Substitutions in a helical minibinder against a putative nitroreductase

The starting design is a 65-residue minibinder that lays two helices against a putative NAD(P)H nitroreductase from Alteromonadaceae. All structures here are predictions, and every effect on binding is computed from them rather than measured.

Target sequence: MNAIDLLLNRVSYNKLLYPAPQGEQLNNILQAGCNVPDHGGLMPWRFILFKDESLTDLGEIFAEAAEQNQATDEQIAKAKNMPLRAPLIIAVIAKITPEHKIPESEQLITAGCSVHAMQMAAVAQGFQGIWRTGAYAYHPYVQQQLKLGDNEQIVGYLYLGTPDGEVPKKQRPNPAQFVQYW

Starting binder sequence: NSASEEEQRERRARMRRILSELYEILTELENSPDASEEEKAIIRAIKEAVVRMLNEIMEEDRAAQ

Computed backbone of the complex, before any changes:
Amino acid sequence: MNAIDLLLNRVSYNKLLYPAPQGEQLNNILQAGCNVPDHGGLMPWRFILFKDESLTDLGEIFAEAAEQNQATDEQIAKAKNMPLRAPLIIAVIAKITPEHKIPESEQLITAGCSVHAMQMAAVAQGFQGIWRTGAYAYHPYVQQQLKLGDNEQIVGYLYLGTPDGEVPKKQRPNPAQFVQYW
Amino acid sequence: NSASEEEQRERRARMRRILSELYEILTELENSPDASEEEKAIIRAIKEAVVRMLNEIMEEDRAAQ
């Protein structure tokens, strides 16, 4: 795939099927997640991979979080099944080095670059994905169950798989409206 | 019944693991330098069947509560 076409035509795509990225394909995605601008060389990321039975485990965690928020039975069931909508989920954790000359905001931005780079590496190899956050990125029970440390936060869940059908092309805003020449 | 649904959910999760492992093994065999083109074609056909089974399980999970 041409690199410019990749960057200009990517979309968030949620109709994900098997096969998931694996072996060298998965290694390429994870390596891309490690090859992002990283001021100070802090490597402020770590990845939790959910596949097969662990997708079900993640669903149980989401369901319990929804129950703690007094969700309806329908909402709890939806939360429980959300991770089963992809054959692979990568939870991306920002691992912040506190009290460093490199601001925490830069470290968090680097972890966000990691998510995007991994999604682009997946698309370059013929997969598709969607970066989700929502309630289960910020819920204390989820953070505890995923064993996040004090200086860690969930940047997002990258859902990855084989696209089900054609991937649409979307109109993008004209960049001129966001540009100022100094 | 919730217990029956939970048992089916666990069975599907185990089947996803087994089929995913089979898919990985088949991929390694397909990529082996020792595999003939005839052997690769057979492996690809089996992989397609495994993928169909995995995607059927995924659809069952999406339809379940």
């Amino acid at each position: 795939m041409n690199a410019i076409d990749l960057l200009l035509n990517r979309v968030s795509y949620n109709k994900l099927l098997y096969p998931a990225p694996q072996g060298e394909q998965l290694n390429n995605i994870l390596q891309a997640g490690c090859n992002v601008p990283d001021h100070g060389g802090l490597m402020p990321w770590r990845f939790i991979l959910f596949k097969d039975e662990s997708l079900t485990d993640l669903g149980e965690i989401f369901a319990e979080a929804a129950e703690q928020n007094q969700a309806t039975d329908e909402q709890i069931a939806k939360a429980k099944n959300m991770p089963l909508r992809a054959p692979l989920i990568i939870a991306v954790i920002a691992k912040i080095t506190p009290e460093h000359k490199i601001p925490e905001s830069e470290q968090l931005i680097t972890a966000g670059c990691s998510v995007h780079a991994m999604q682009m590496a997946a698309v370059a190899q013929g997969f598709q994905g969607i970066w989700r956050t929502g309630a289960y990125a910020y819920h204390p029970y989820v953070q505890q169950q995923l064993k996040l440390g004090d200086n860690e936060q969930i940047v997002g869940y990258l859902y990855l798989g084989t696209p089900d059908g054609e991937v649409p092309k979307k109109q993008r805003p004209n960049p001129a409206q966001f540009v100022q020449y100094w | 019944n919730s217990a029956s649904e939970e048992e089916q959910r666990e069975r599907r999760a185990r089947m996803r693991r087994i089929l995913s492992e089979l898919y990985e093994i088949l991929t390694e065999l397909e990529n082996s330098p020792d595999a003939s083109e005839e052997e690769k074609a057979i492996i690809r056909a089996i992989k397609e069947a495994v993928v169909r089974m995995l995607n059927e399980i995924m659809e069952e999970d999406r339809a379940a509560q």

The binder's first helix runs past the target's Lys80, Glu53 and Asp52 toward Pro19 and Gln22. Its second helix covers the target loop bearing Leu17, Tyr18 and Pro19, then continues toward target Leu84 and Asn81. Each trial alters binder residues in the incumbent, the best design so far, and is compared with it.

The first trial changes Arg17 to Leu, Arg62 to Glu and Gln65 to Arg. Arg17 forms a salt bridge with target Glu53, Arg62 hydrogen-bonds to the target backbone at Leu16 and Arg85, and Gln65 grazes target Ala77 and Asn81. The combination is predicted to diminish binding sharply. Leu17 rests against target Asp52 and Glu53, while Glu62 and Arg65 make only glancing contact. The lost polar bonds may matter, but no single substitution can be blamed.

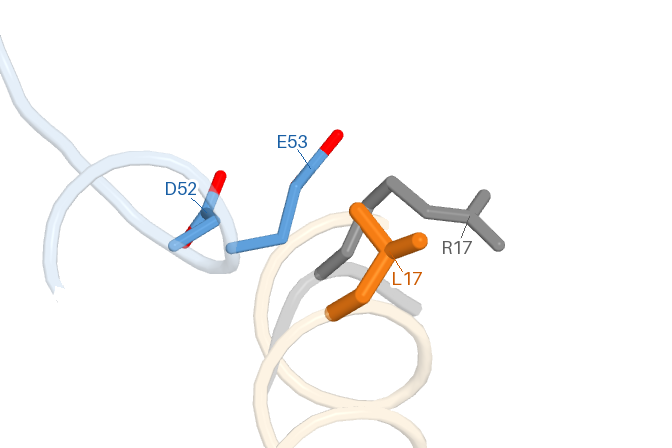
Arg17 to Leu beside target Asp52 and Glu53, with the old side chain in gray, the new one in orange and target residues in blue. These views use one predicted model apiece and draw its polar contacts as dashes; a bond that most other predictions lack is treated as absent in the text.

Next, Ala13 in the first helix, which lightly brushes target Glu53 and Thr56, becomes Leu. This is predicted to be neutral, and the starting design stays. Leu13 reaches target Leu84, but binder Asp61 loses its hold on that residue, so one contact may simply replace another.

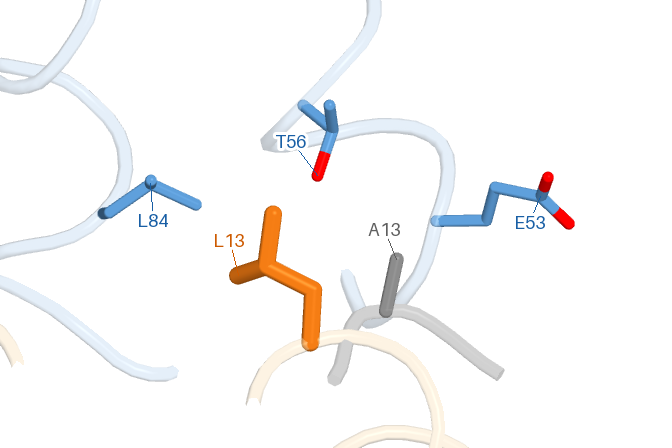
Ala13 to Leu with target Glu53, Thr56 and Leu84.

Trial 3 combines Arg9 to Ile, Ser20 to Lys and Gln65 to Trp. Arg9 lies against target Thr56 and Lys80, pairs with Glu60, and hydrogen-bonds to Asn81 and the Lys80 backbone. Ser20 hydrogen-bonds to target Asp52, and Gln65 is peripheral. The variant is predicted to bind much worse. It has no reliable placement on the target, so contacts cannot reveal the cause.

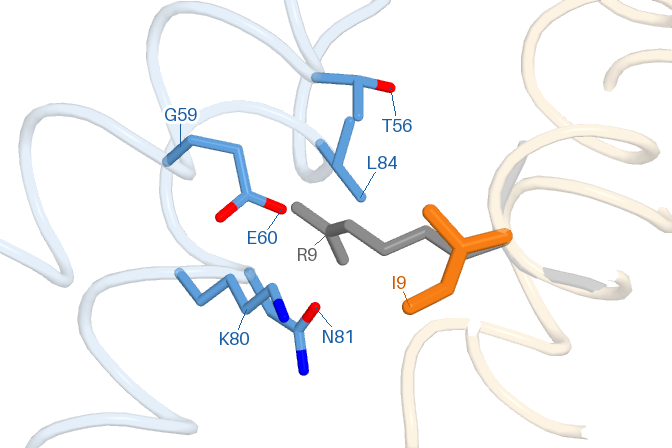
Arg9 to Ile near target Thr56, Glu60, Lys80 and Asn81, with the variant overlaid on the earlier pose.

In trial 4, Tyr23, whose ring lies against target Pro19 and Gln22, becomes Asn. The substitution is computed to be unfavorable. Asn23 only skims Gln22, and binder Val51 also loses contact with Pro19. A small amide probably cannot replace the broad face that an aromatic ring offers a proline.

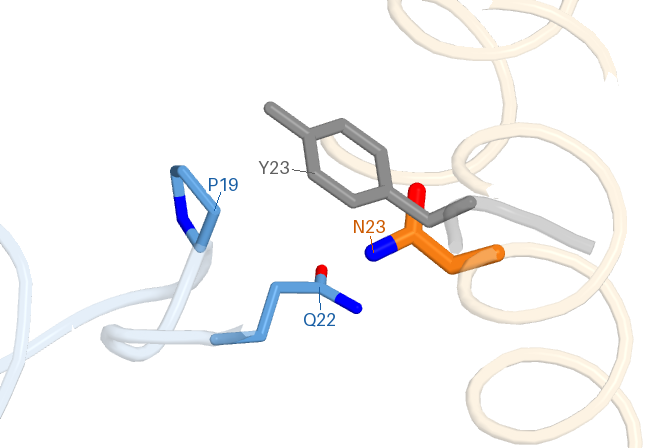
Tyr23 to Asn beside target Pro19 and Gln22.

Trial 5 changes Asn55 to Met. This second-helix asparagine nestles against target Leu17 and Tyr18 and hydrogen-bonds to the Tyr18 backbone. The change is predicted to be strongly deleterious, and the binder no longer settles into a dependable pose. Methionine lacks the amide that makes this bond, which suggests that the bond helps hold the helix in register with the loop.

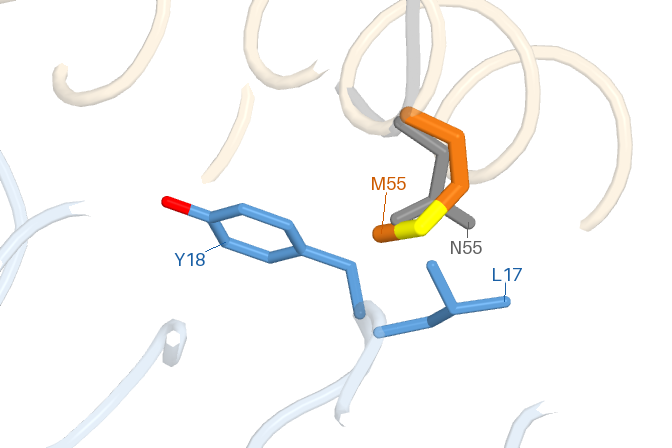
Asn55 to Met at target Leu17 and Tyr18, with the variant overlaid on the earlier pose.

Trial 6 changes Tyr23 to Lys, again removing the ring from target Pro19 and Gln22. Binding is predicted to be far worse. The pose shifts, with Lys23 lying against target Tyr18 and pairing with Asp52, while binder Glu24 loses its salt bridge to target Lys51. The new charge pair apparently cannot make up for the ring.

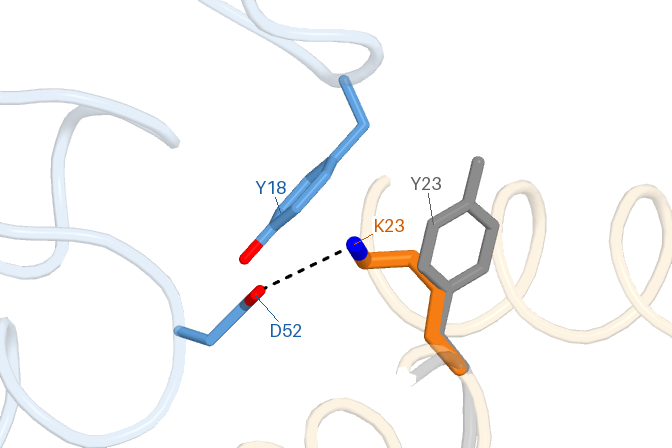
Tyr23 to Lys with target Tyr18 and Asp52, the old binder superposed on the new pose.

Trial 7 brings together Arg9 to Lys, Asp61 to Leu and Ala64 to Leu. Arg9 has its network around target Glu60, Lys80 and Asn81, Asp61 touches target Leu84, and the Ala64 backbone hydrogen-bonds to target Asn81. The set is predicted to boost binding and becomes the incumbent.

The new side chains do little to explain this. Lys9 merely sits near the like-charged target Lys80, Leu61 grazes target Asn81 and Leu84, and Leu64 has no consistent partner. Binder Met58 and Arg62 now engage that same Leu84 and Asn81, so the second helix may be better seated, though the credit cannot be divided.

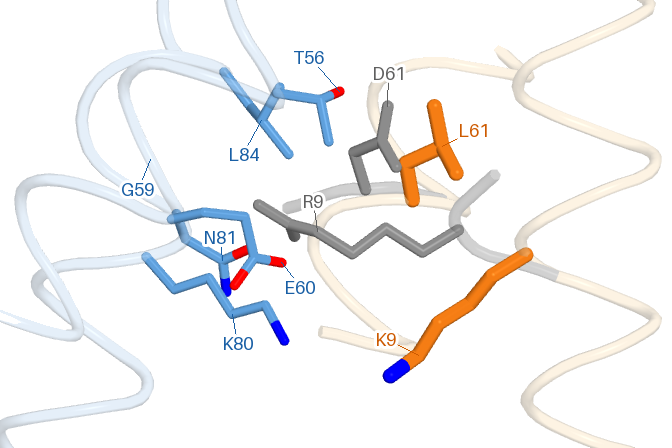
Arg9 to Lys and Asp61 to Leu near target Glu60, Lys80, Asn81 and Leu84.

Trial 8 changes Arg17, the salt-bridge partner of target Glu53, to Phe. The effect is predicted to be neutral, so Arg17 stays. Phe17 makes no lasting contact, suggesting that the bridge contributes little, as is common for charge pairs exposed to water.

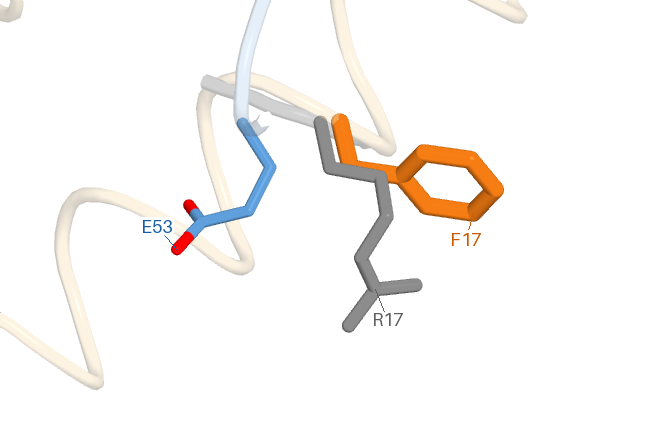
Arg17 to Phe beside target Glu53.

In trial 9, Arg16 becomes Met. In the incumbent, this arginine lies against target Asp52 and hydrogen-bonds to its backbone and to target Thr56. The substitution is predicted to be beneficial and is carried forward. Met16 keeps the packing on Asp52 without the hydrogen bonds, and binder Ala13 now meets target Glu53. A slender, uncharged side chain may fit here without the cost of stripping water from a charge.

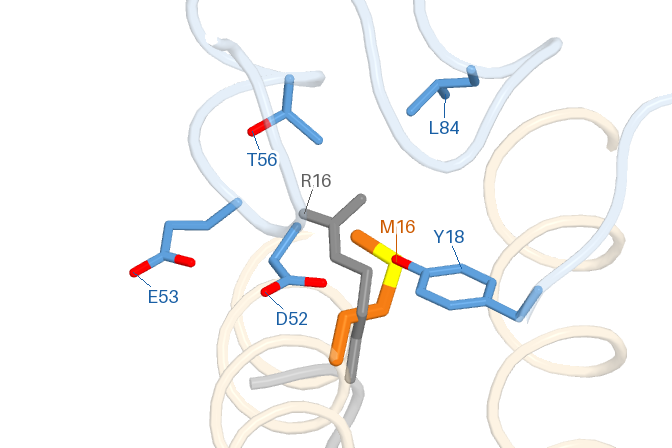
Arg16 to Met among target Tyr18, Asp52, Glu53, Thr56 and Leu84.

Trial 10 tests Arg17 to Phe, Glu24 to Phe and Met58 to Ser. Arg17 pairs with target Glu53, Glu24 touches target Gln22 and pairs with Lys51, and Met58 spans target Tyr18 and Leu84. Together they are predicted to diminish binding. The phenylalanines keep contact with Glu53 and Gln22 but cannot form salt bridges, and Ser58 hardly reaches its partners. Since Phe17 alone is tolerated in the earlier background, suspicion falls on the other two.

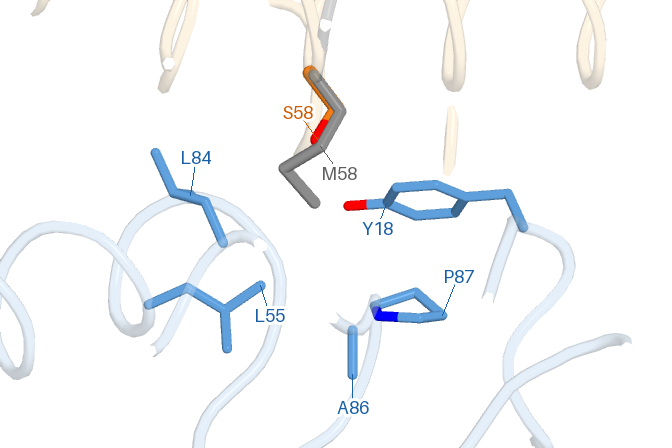
Met58 to Ser near target Tyr18, Leu55 and Leu84.

Trial 11 changes Val51 to Met, Met58 to Tyr and Arg62 to Thr. Val51 sits on target Tyr18 and Pro19, Met58 on target Tyr18 and Leu84, and Arg62 both packs and hydrogen-bonds at target Asn81 and Leu84. This variant is predicted to bind worse. It docks differently, with Met51 at target Leu17, Tyr18 and Ala86, Tyr58 around target Lys78 and Met82, and Thr62 at target Thr133. These contacts apparently do not compensate for the original arrangement.

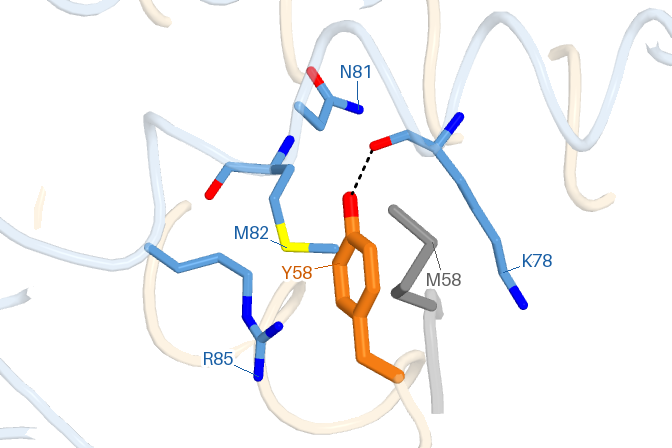
Met58 to Tyr with target Lys78, Asn81, Met82 and Arg85, the old binder superposed on the new pose.

In trial 12, Met16, resting on target Asp52, becomes Phe. This is computed to be highly unfavorable. Phe16 contacts target Tyr18, Leu55 and Leu84, but the binder shifts and its Ser20 loses the hydrogen bond to Asp52. The rigid ring probably cannot be accommodated where flexible methionine can.

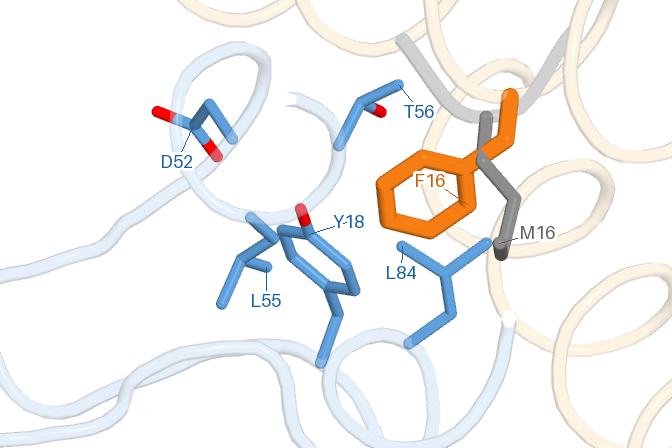
Met16 to Phe among target Tyr18, Asp52, Leu55 and Leu84, the old binder superposed on the new pose.

Trial 13 combines Glu24 to Asp, Leu54 to Phe and Asn55 to Ile. Glu24 pairs with target Lys51, Leu54 leans on target Tyr18, and Asn55 bonds to the Tyr18 backbone. The result is predicted to be severely deleterious, with no trustworthy pose. Losing Asn55 could be enough, given trial 5, though the other substitutions may contribute.

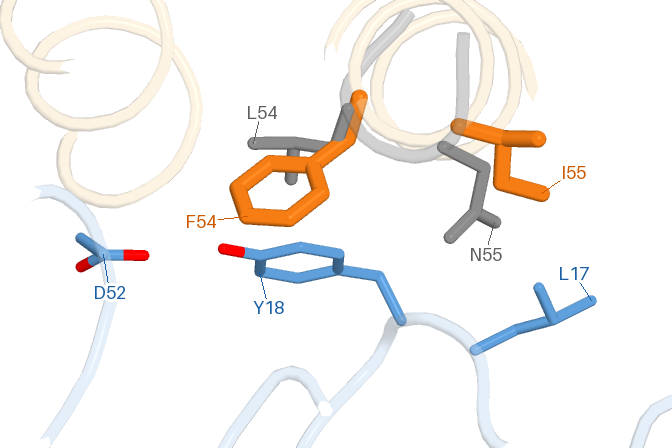
Asn55 to Ile and Leu54 to Phe near target Leu17, Tyr18 and Asp52, with the variant overlaid on the earlier pose.

Trial 14 changes Arg17 to Lys, Val51 to Trp and Met58 to Val. The original residues contact, respectively, target Glu53, the Tyr18 and Pro19 pair, and Tyr18 with Leu84. The variant is predicted to bind far worse. Lys17 and Trp51 retain their partners, but Val58 reaches only Tyr18, and binder Arg62 loses its bond to the Leu84 backbone. A looser grip on Leu84 is plausible, although the bulk of tryptophan may also count.

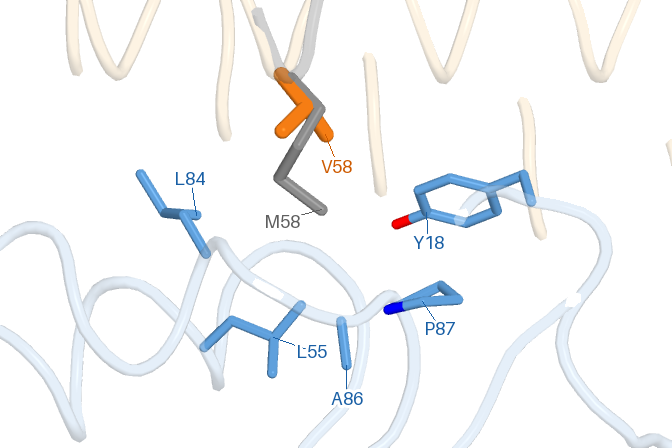
Met58 to Val near target Tyr18, Leu55 and Leu84.

Trial 15 introduces Leu54 to Phe, Asn55 to Tyr and Gln65 to Asn. The first two residues sit on the target's Tyr18 loop, and Gln65 in the incumbent lies against target Lys80 and Asn81. These substitutions are predicted to diminish binding greatly, and no clear docking emerges. Two rings may crowd the loop, and the asparagine's amide is again gone.

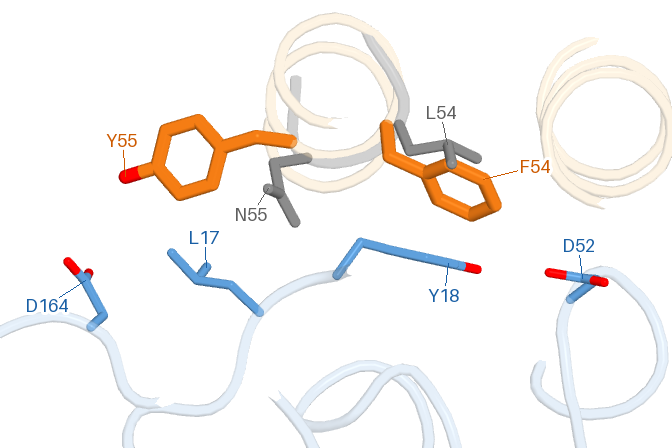
Asn55 to Tyr and Leu54 to Phe near target Leu17, Tyr18 and Asp52, with the variant overlaid on the earlier pose.

Trial 16 changes Leu54 to Gln, Ile57 to Val and Leu61 to Ala. Leu54 contacts target Tyr18, Ile57 has no regular target partner, and Leu61 skims target Thr56, Asn81 and Leu84. The trio is computed to be very unfavorable. Gln54 still touches Tyr18, and the contacts change too little to explain the drop. A thinner nonpolar face on the second helix is one possibility.

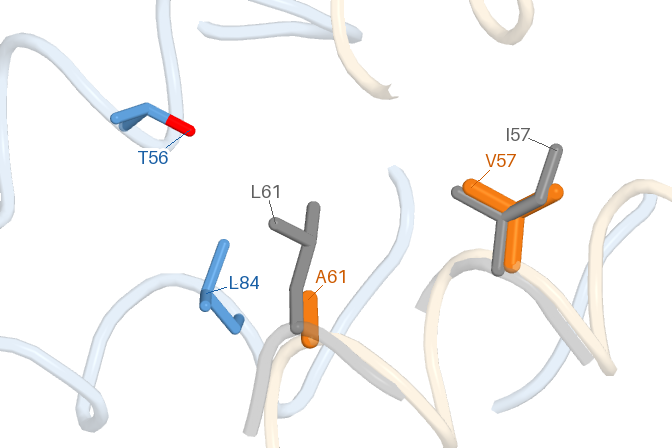
Leu61 to Ala and Ile57 to Val near target Thr56 and Leu84.

Trial 17 combines Asn55 to Leu, Arg62 to Glu and Gln65 to Asn. Asn55 bonds to the target's Tyr18 backbone, Arg62 engages target Asn81 and Leu84, and Gln65 meets target Lys80 and Asn81. The design is predicted to bind much worse. It adopts another pose, with Leu55 against target Arg85, Glu62 making only faint contacts and Asn65 disengaged. Leucine is close to asparagine in size, so the missing hydrogen bond is again a suspect, though it is not isolated here.

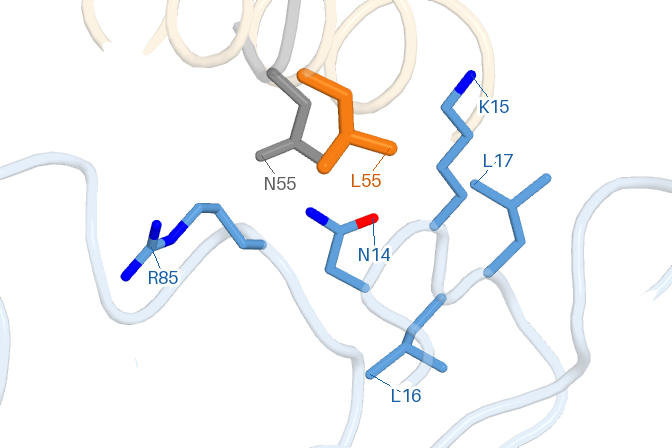
Asn55 to Leu near target Leu16, Leu17 and Arg85, the old binder superposed on the new pose.

The best design overall is the one from trial 9, carrying Arg9 to Lys, Arg16 to Met, Asp61 to Leu and Ala64 to Leu. It is predicted to bind better than the start, and its interface is modelled with confidence.

Final binder sequence: NSASEEEQKERRARMMRILSELYEILTELENSPDASEEEKAIIRAIKEAVVRMLNEIMEELRALQ

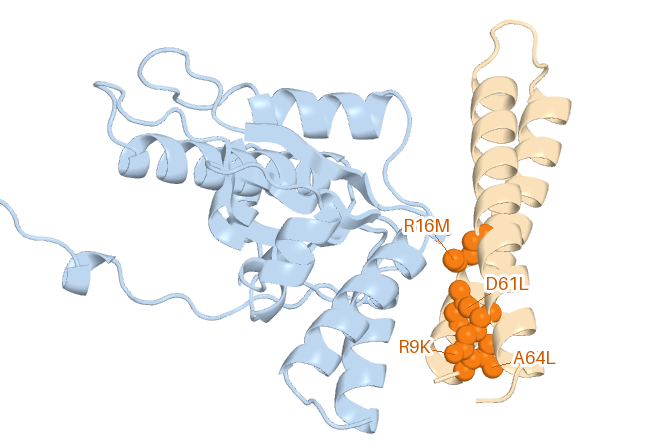
The final complex, with the target in pale blue, the binder in pale orange and side chains that differ from the start as orange spheres.

The predictions favor a binder that fits closely around the target loop from Leu17 to Pro19. Single substitutions support asparagine at binder position 55, bonded to the target's Tyr18 backbone, and tyrosine at 23, covering target Pro19 and Gln22. At binder position 16, beside target Asp52, they favor flexible, uncharged methionine over arginine or phenylalanine.

Evidence from combined substitutions is less certain, but it favors keeping binder Val51, Leu54 and Met58 as a nonpolar surface over target Tyr18, with Met58 long enough to reach target Leu84 and Arg62 bonded to the backbone there. Binder positions 13 and 17 appear more forgiving. The main things to avoid are a hydrophobic replacement for Asn55, removal of the ring at 23, a rigid ring at 16, and new contacts that come at the price of displacing the helices.